Scientist: The target is the toxin ParE1/3/4 from Hyphomicrobiales, possibly one domain of it: MPVKIVWTQAARSGLKKIYKDIAREQPLAADRYAARLRGKILLLVDQPRLGQRHEDISPAARMLVEAPYVVLYETQPNTDDGPIDVIEIVHVVDGRRDLRALY

The starting binder is an antibody Fv: VH: QVQLVQSGAEVKKPGASVKVSCKASGYTSKLIDINWVRQATGQGLEWMGWMALFNGDTGYAQKFQGRVTMTRNTSISTAYMELSSLRSEDTAVYYCARIRTSSSRRPSDDAYVWGQGTTVTVSS VL: QSVLTQPPSVSAAPGQKVTISCSGSSSNIGEFAVYWYQQLPGTAPKLLIYSDSFRASGIPDRFSGSKSGTSATLGITGLQTGDEADYYCGTWDDSLDDTIVFGGGTKLTVL

Structure prediction before any mutation:
């Protein structure tokens, strides 16, 4: 079975918020940023462990960076090797603003 | 053991506000999103909104936009839901819950935990 | 008026089977995972089924879920009197700010 990517409420809301903030000033740029971010997330299909572990945030958390934005995600199962069934995108946030809340 | 424990029952008059607390315990993750759902006597479940504990991001159901405010105190892992301009039809049990559109397969169901409920009665 | 439509009640004898339907649209059930909850009288809802068809931990296999198009179904076989409860389906709806929507609930009576 191919790896399934699923999104939480918070992750969808975060992406929408980022898109809307950019689109207010630069509509075409918003589309390009959204495409870049989705493209980065799609790399997880082939490389589900691409994001570095951040156990200080959550036991299962991994972080994928597309500056200035950060994707927090988890794998199921939460393992260091072997097949992955699901990638859950837990949050998509502005790294300049929201990462300080985690640290 | 993961728990969501809510504040006690409230009796309010029309026009007042109510603030219900929801303390999360037993979680090791900073990535806890709290949903609020209410249920009037003999009626179904009604989603009010969600809040991410770590940064305070919220999403409110359109019906409650302008009347609901969700906040948190991260040092005590507590979420709050405040509903203003109360009416008699706001009489309900208010639940906080962890509800995800995705799931993990775990021995315990800690991803799908509901608080015990808080009864709010609005009477004139 | 719920976004997801469930029958208001169903009933059957002990040992029998029932199904509970949940009808939605392409903006909810047609796109997102469906969850089912059991609510016994006086208690908070309890998760039965997640991701359309997977049972929550501790839920016996006589509870099943399925989805086809914009409709979902909860199946309960081997009915017991302890199954008398309200049953709710829930899912996301992306038509208005990524809201969670529930069905109106189905009261199961075991006669």
């Amino acid at each position: 079975m191919p790896v399934k990517i699923v999104w939480t409420q918070a992750a969808r809301s975060g992406l929408k918020k980022i898109y809307k903030d950019i689109a207010r000033e630069q509509p075409l740029a918003a589309d390009r940023y959204a495409a870049r971010l989705r493209g980065k997330i799609l790399l997880l299909v082939d490389q589900p462990r691409l994001g570095q572990r951040h156990e200080d945030i959550s036991p299962a958390a991994r972080m994928l960076v597309e500056a200035p934005y950060v994707v927090l995600y988890e794998t199921q199962p939460n393992t260091d090797d072997g097949p992955i069934d699901v990638i859950e995108i837990v949050h998509v946030v502005d790294g300049r603003r929201d990462l300080r809340a985690l640290y | 053991q993961v728990q969501l424990v809510q504040s006690g029952a409230e009796v309010k008059k029309p026009g007042a506000s109510v603030k219900v607390s929801c303390k999360a315990s037993g979680y090791t993750s900073k990535l806890i999103d709290i949903n609020w759902v209410r249920q009037a006597t003999g009626q179904g479940l009604e989603w009010m909104g969600w809040m991410a504990l770590f940064n305070g991001d919220t999403g409110y159901a359109q019906k409650f936009q302008g009347r609901v405010t969700m906040t948190r105190n991260t040092s005590i892992s507590t979420a709050y839901m405040e509903l203003s301009s109360l009416r008699s039809e706001d009489t309900a049990v208010y639940y906080c819950a962890r509800i995800r559109t995705s799931s993990s397969r775990r021995p315990s169901d800690d991803a799908y935990v509901w608080g015990q409920g808080t009864t709010v009665t609005v009477s004139s | 008026q719920s976004v997801l439509t469930q029958p208001p009640s169903v009933s059957a004898a002990p040992g029998q089977k029932v199904t509970i339907s949940c009808s939605g649209s392409s903006s909810n059930i047609g796109e997102f995972a469906v969850y089912w909850y059991q609510q016994l009288p006086g208690t908070a809802p309890k998760l039965l089924i997640y991701s359309d068809s997977f049972r929550a931990s501790g839920i016996p296999d006589r509870f099943s879920g399925s989805k086809s198009g914009t409709s979902a179904t909860l199946g309960i076989t081997g009915l017991q009197t302890g199954d008398e409860a309200d049953y709710y389906c829930g899912t996301w709806d992306d038509s208005l700010d990524d809201t969670i929507v529930f069905g109106g609930g189905t009261k199961l009576t075991v006669l």

How does it sit?

Colleague: All structures and effects on binding here are a model's predictions, presumably reasonable but unmeasured. Binder residues carry HC or LC, for heavy or light chain, and are numbered sequentially along each; unprefixed residues are the target's.

In CDR-H1, HC K30 pairs backbones with I57, while HC L31 nestles among I57, L72, V90 and H91. HC W50 covers Q9, A10 and S13, and HC F54 rests against H91 and L102. Salt bridges join HC R100 to E74 and E88, HC D57 to K17, and CDR-L3 aspartates to R12 and K16.

Scientist: Rate HC L31->I/HC D33->L as positive, negative or null for affinity.

Colleague: Negative, the prediction says. The branched isoleucine trades L72 for S58. Leucine reaches A10 but cannot keep the aspartate's hydrogen bond to H91. Either substitution could be responsible.

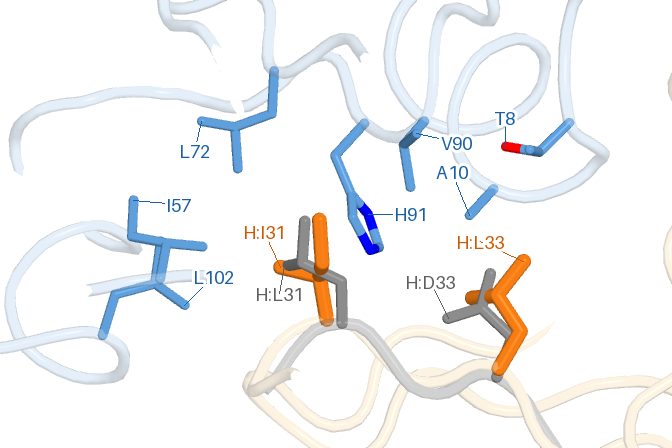
HC L31->I/HC D33->L near A10, I57 and H91, with old side chains gray, new ones orange and target residues blue. Only one of the repeated predictions is pictured each time, with dashes for its possible hydrogen bonds; the description keeps to bonds found in a majority of the models.

Scientist: Will the target be bound less tightly after HC L31->S/HC F54->W?

Colleague: Yes, far less tightly, as modelled. The mutant cannot be placed reliably, so its contacts are unknown. Serine may underfill the hydrophobic patch around V90, while tryptophan may crowd H91 and L102.

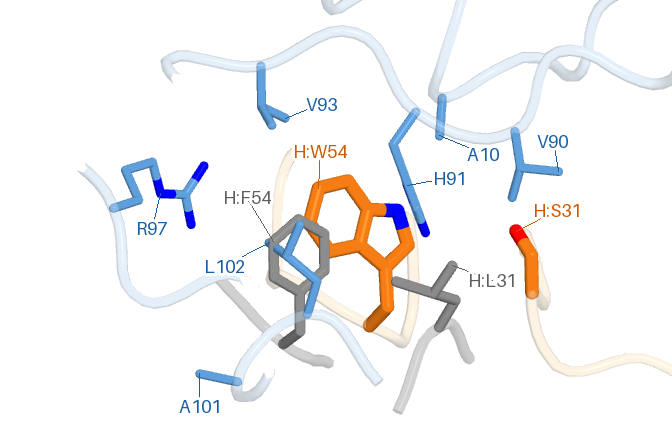
HC L31->S/HC F54->W with V90, H91 and L102.

Scientist: Does HC T28->L/HC T101->L strengthen binding?

Colleague: No, predicted binding gets much weaker. HC T101 only grazes the target, whereas its replacement meets V6 and bonds to E88 through its backbone. But HC L28 leaves P59 and HC S29 leaves S58, so losses in CDR-H1 may outweigh that gain.

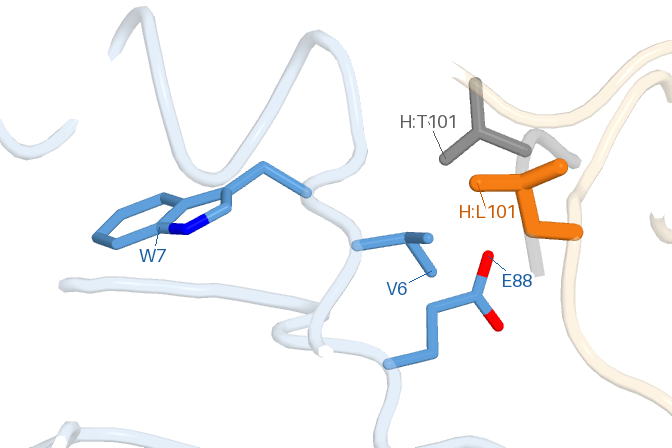
HC T101->L near V6 and E88, with the old binder overlaid on the new pose.

Scientist: Might HC S29->I/HC N35->Y/HC S102->N be expected to bind more poorly?

Colleague: Yes, much poorer binding is expected. The original serines hydrogen-bond to S58 and E88, and HC N35 skims Q9. Every replacement is larger, so crowding is plausible, but the mutant's placement is too uncertain to tell.

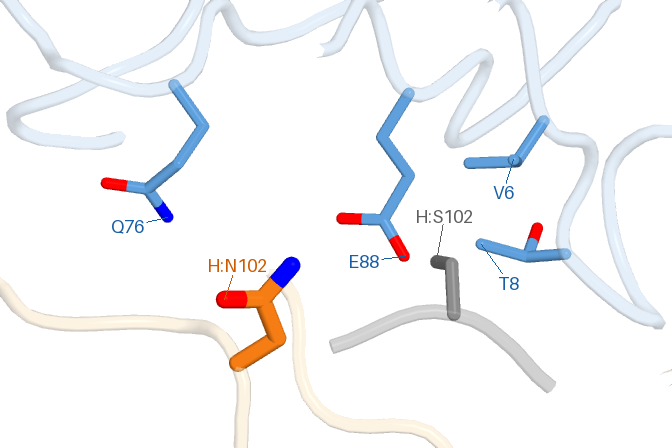
HC S102->N near V6 and E88, with the mutant overlaid on the earlier pose.

Scientist: Tag HC S29->K/HC N35->Y/LC D98->M as better, worse or tie.

Colleague: Worse, by a wide predicted margin, again without a trustworthy pose. Methionine cannot form the salt bridges that LC D98 makes with R12 and K16, though the bulkier heavy-chain residues could matter as much.

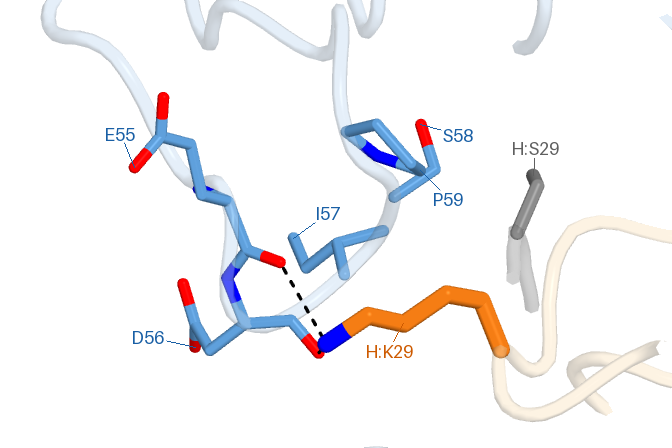
HC S29->K beside D56, S58 and P59.

Scientist: Assess whether HC S29->G/HC D33->T/HC F54->Y damages binding.

Colleague: It does; computed binding suffers badly. Tyrosine keeps the ring's contacts and adds V93, but glycine and threonine give up the hydrogen bonds to S58 and H91. HC K30 also stops resting on I57, perhaps because glycine loosens the loop.

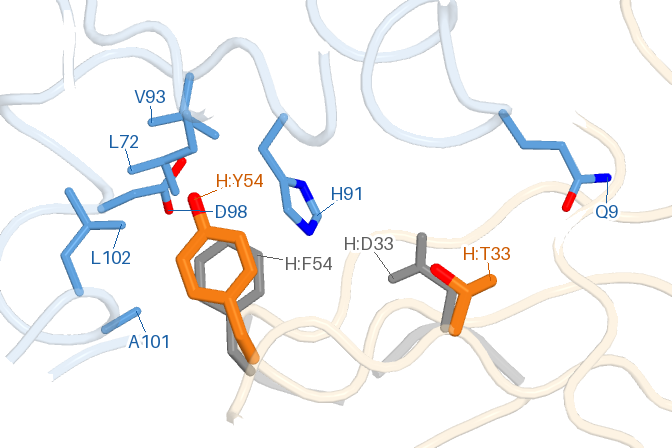
HC D33->T/HC F54->Y with Q9, H91, V93 and L102.

Scientist: How would you rate HC K30->I/LC F32->E for affinity?

Colleague: Negative, by prediction. Glutamate turns the ring's contact with R12 into a salt bridge. Isoleucine still touches I57, but the backbone pairing disappears, along with lysine's hold on L102. The new charge pair apparently fails to compensate.

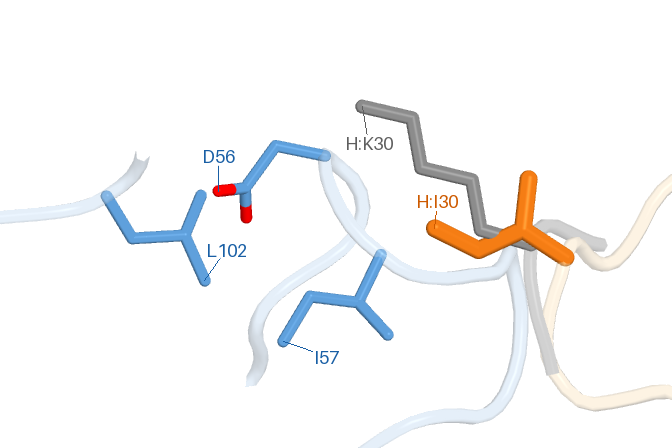
HC K30->I beside D56, I57 and L102.

Scientist: Will HC S29->L/HC F54->M/LC D98->E loosen binding?

Colleague: Yes, looser binding is predicted. Methionine preserves the ring's contacts and adds V93, but leucine abandons S58. Glutamate loses the salt bridges to R12 and K16 despite keeping the charge, suggesting that side-chain length matters there.

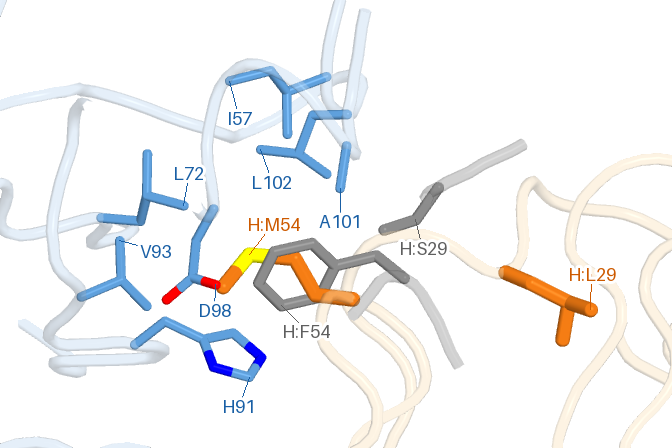
HC S29->L/HC F54->M with I57, H91 and L102.

Scientist: Does HC T28->L/LC D97->H tighten the grip?

Colleague: No, the modelled grip weakens greatly. Histidine loses only a glancing contact with K16. Leucine again leaves P59, and neighboring hydrogen bonds to I57 and S58 vanish, although HC Y27 takes over P59. Both mutants containing HC L28 fare badly, which casts suspicion without isolating it.

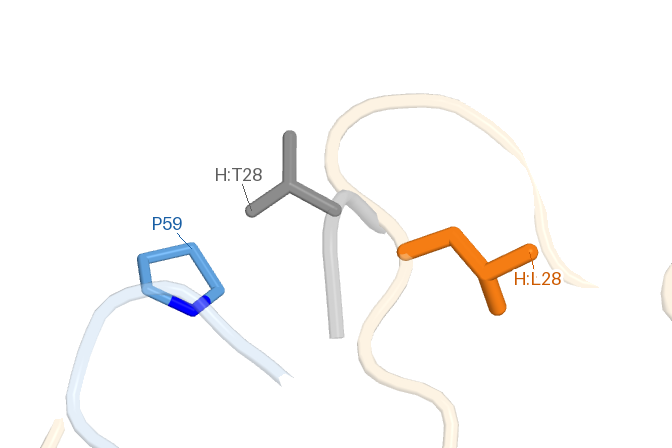
HC T28->L beside P59.

Scientist: Might HC W50->S/HC S102->I/LC W92->Y bind more poorly?

Colleague: Yes, far poorer binding is expected. The tryptophans cover the stretch from T8 to S13, while their smaller replacements reach only Q9, probably burying less surface. Isoleucine touches E88 but lacks the hydroxyl to bond with it.

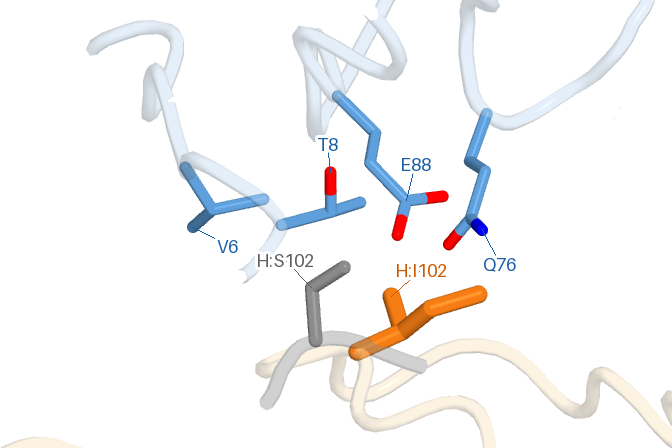
HC S102->I among V6, Q76 and E88.

Scientist: Better, worse or tie for HC S29->H/HC S102->V/LC D97->P?

Colleague: Much worse, as computed. Histidine stays against S58 and valine against V6 and E88, but neither retains serine's hydrogen bond. Proline has no lasting contact and might distort CDR-L3, where LC W92 slips off R12.

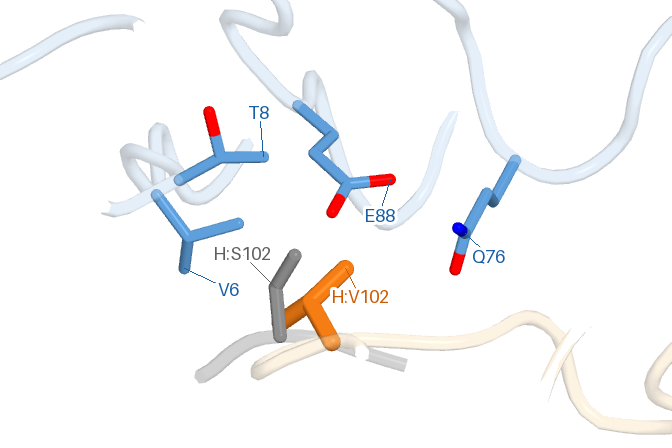
HC S102->V among V6, T8 and E88.

Scientist: Assess whether HC D33->N/LC A33->D harms binding.

Colleague: It doesn't; predicted binding improves, and this mutant replaces the start as the incumbent. Asparagine gives up the hydrogen bond to H91, while the new aspartate just brushes K4, where alanine makes no stable contact. Nearby, HC L31 trades L72 for E74, and HC F54 picks up L72. Repacking or attraction to K4 may help, but the contacts offer no clear explanation.

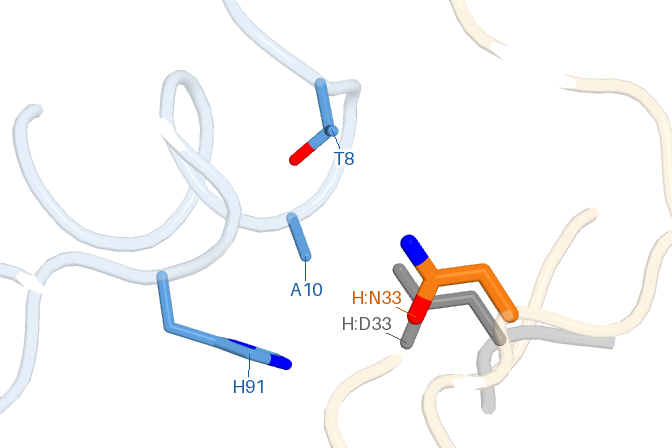
HC D33->N near T8, A10 and H91.

Scientist: Rate HC P107->A/LC W92->F/LC T99->S against that incumbent.

Colleague: Positive for predicted affinity, so these substitutions carry forward too. Alanine meets Q76, where proline has no settled contact. Phenylalanine keeps tryptophan's contact with Q9, which serine now grazes. HC T101 gains V6 and E88, and HC S102 takes over the K4 hydrogen bond from HC S103, although LC D97 loses a salt bridge to K16. Removing proline may let CDR-H3 settle against the target's strands, but its contribution isn't isolated.

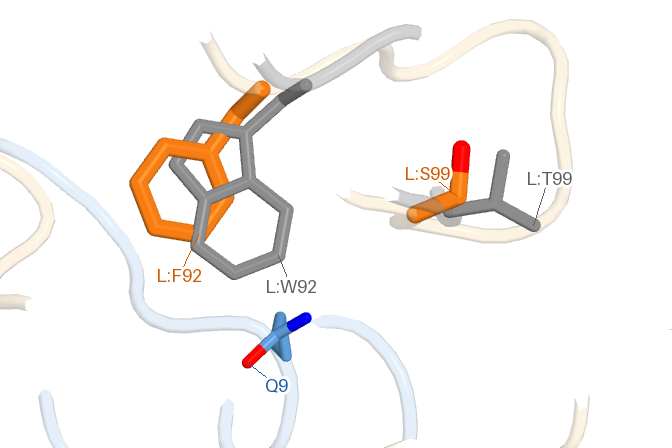
LC W92->F/LC T99->S around Q9.

Scientist: Will the target be held less tightly after HC S29->K/HC N55->V/LC F92->D?

Colleague: Yes, far less tightly in the prediction. Lysine leaves S58 for a salt bridge with E74, and aspartate leaves Q9 for one with R12. Valine meets H91 and L102 but sacrifices the hydrogen bond to the target's D98. HC K30 also loses I57 and HC F54 loses H91, so the new charge pairs may come at the expense of fit.

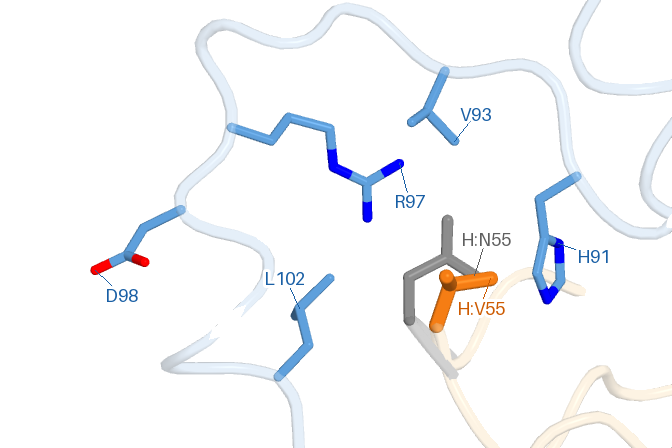
HC N55->V near the target's H91, D98 and L102.

Scientist: Does HC T28->M/LC D98->Y strengthen binding?

Colleague: No, predicted binding stays about the same, and the incumbent stands. Tyrosine forfeits the salt bridges to R12 and K16, but keeps the backbone bond to Q9 and spreads onto W7 and T8. Methionine loses threonine's faint contacts, and HC K30 releases I57 as HC Y27 engages S58 and P59. Gains and losses may cancel.

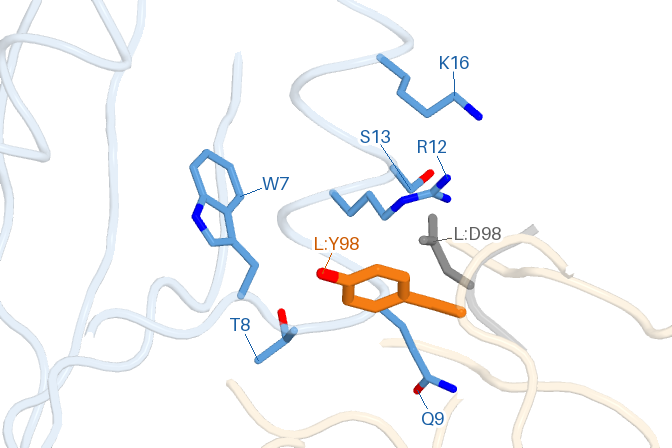
LC D98->Y with W7, Q9, R12 and K16.

Scientist: Which design comes out best overall?

Colleague: The one carrying HC D33->N/HC P107->A/LC A33->D/LC W92->F/LC T99->S, predicted to bind far better than the start, with a confidently modelled interface: VH: QVQLVQSGAEVKKPGASVKVSCKASGYTSKLININWVRQATGQGLEWMGWMALFNGDTGYAQKFQGRVTMTRNTSISTAYMELSSLRSEDTAVYYCARIRTSSSRRASDDAYVWGQGTTVTVSS VL: QSVLTQPPSVSAAPGQKVTISCSGSSSNIGEFDVYWYQQLPGTAPKLLIYSDSFRASGIPDRFSGSKSGTSATLGITGLQTGDEADYYCGTFDDSLDDSIVFGGGTKLTVL

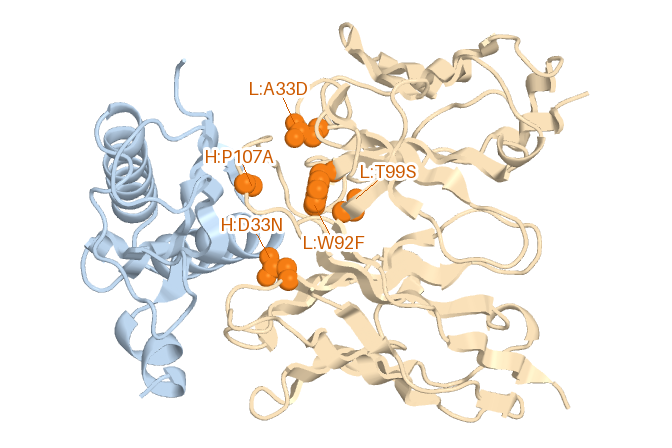
The final complex, with the target pale blue, the binder pale orange and side chains differing from the start as orange spheres.

Scientist: What does this target want from a binder?

Colleague: The predictions favor hydrophobic packing bordered by matched polar groups, though no substitution appears alone. HC L31 and aromatic HC F54 cover the patch around I57, L72, V90 and L102, while HC W50 and LC F92 lay rings against Q9. Neutral HC N33 is compatible with this fit, and HC N55 hydrogen-bonds to the target's D98.

Along the strands, the favored design has small residues at HC T101, HC S102 and HC A107. Its arginines face acids: HC R100 meets E74 and E88, and HC R106 meets D85. Its aspartates face bases: LC D33 pairs with K4, HC D57 with K17, and LC D94 and LC D98 with R12. Tyrosine may be tolerated in place of LC D98.

The predictions disfavor combinations that replace HC S29 or HC S102, shrink HC L31 or HC W50, or introduce HC L28 or HC Y35. They also caution against adding a salt bridge at the cost of the surrounding fit.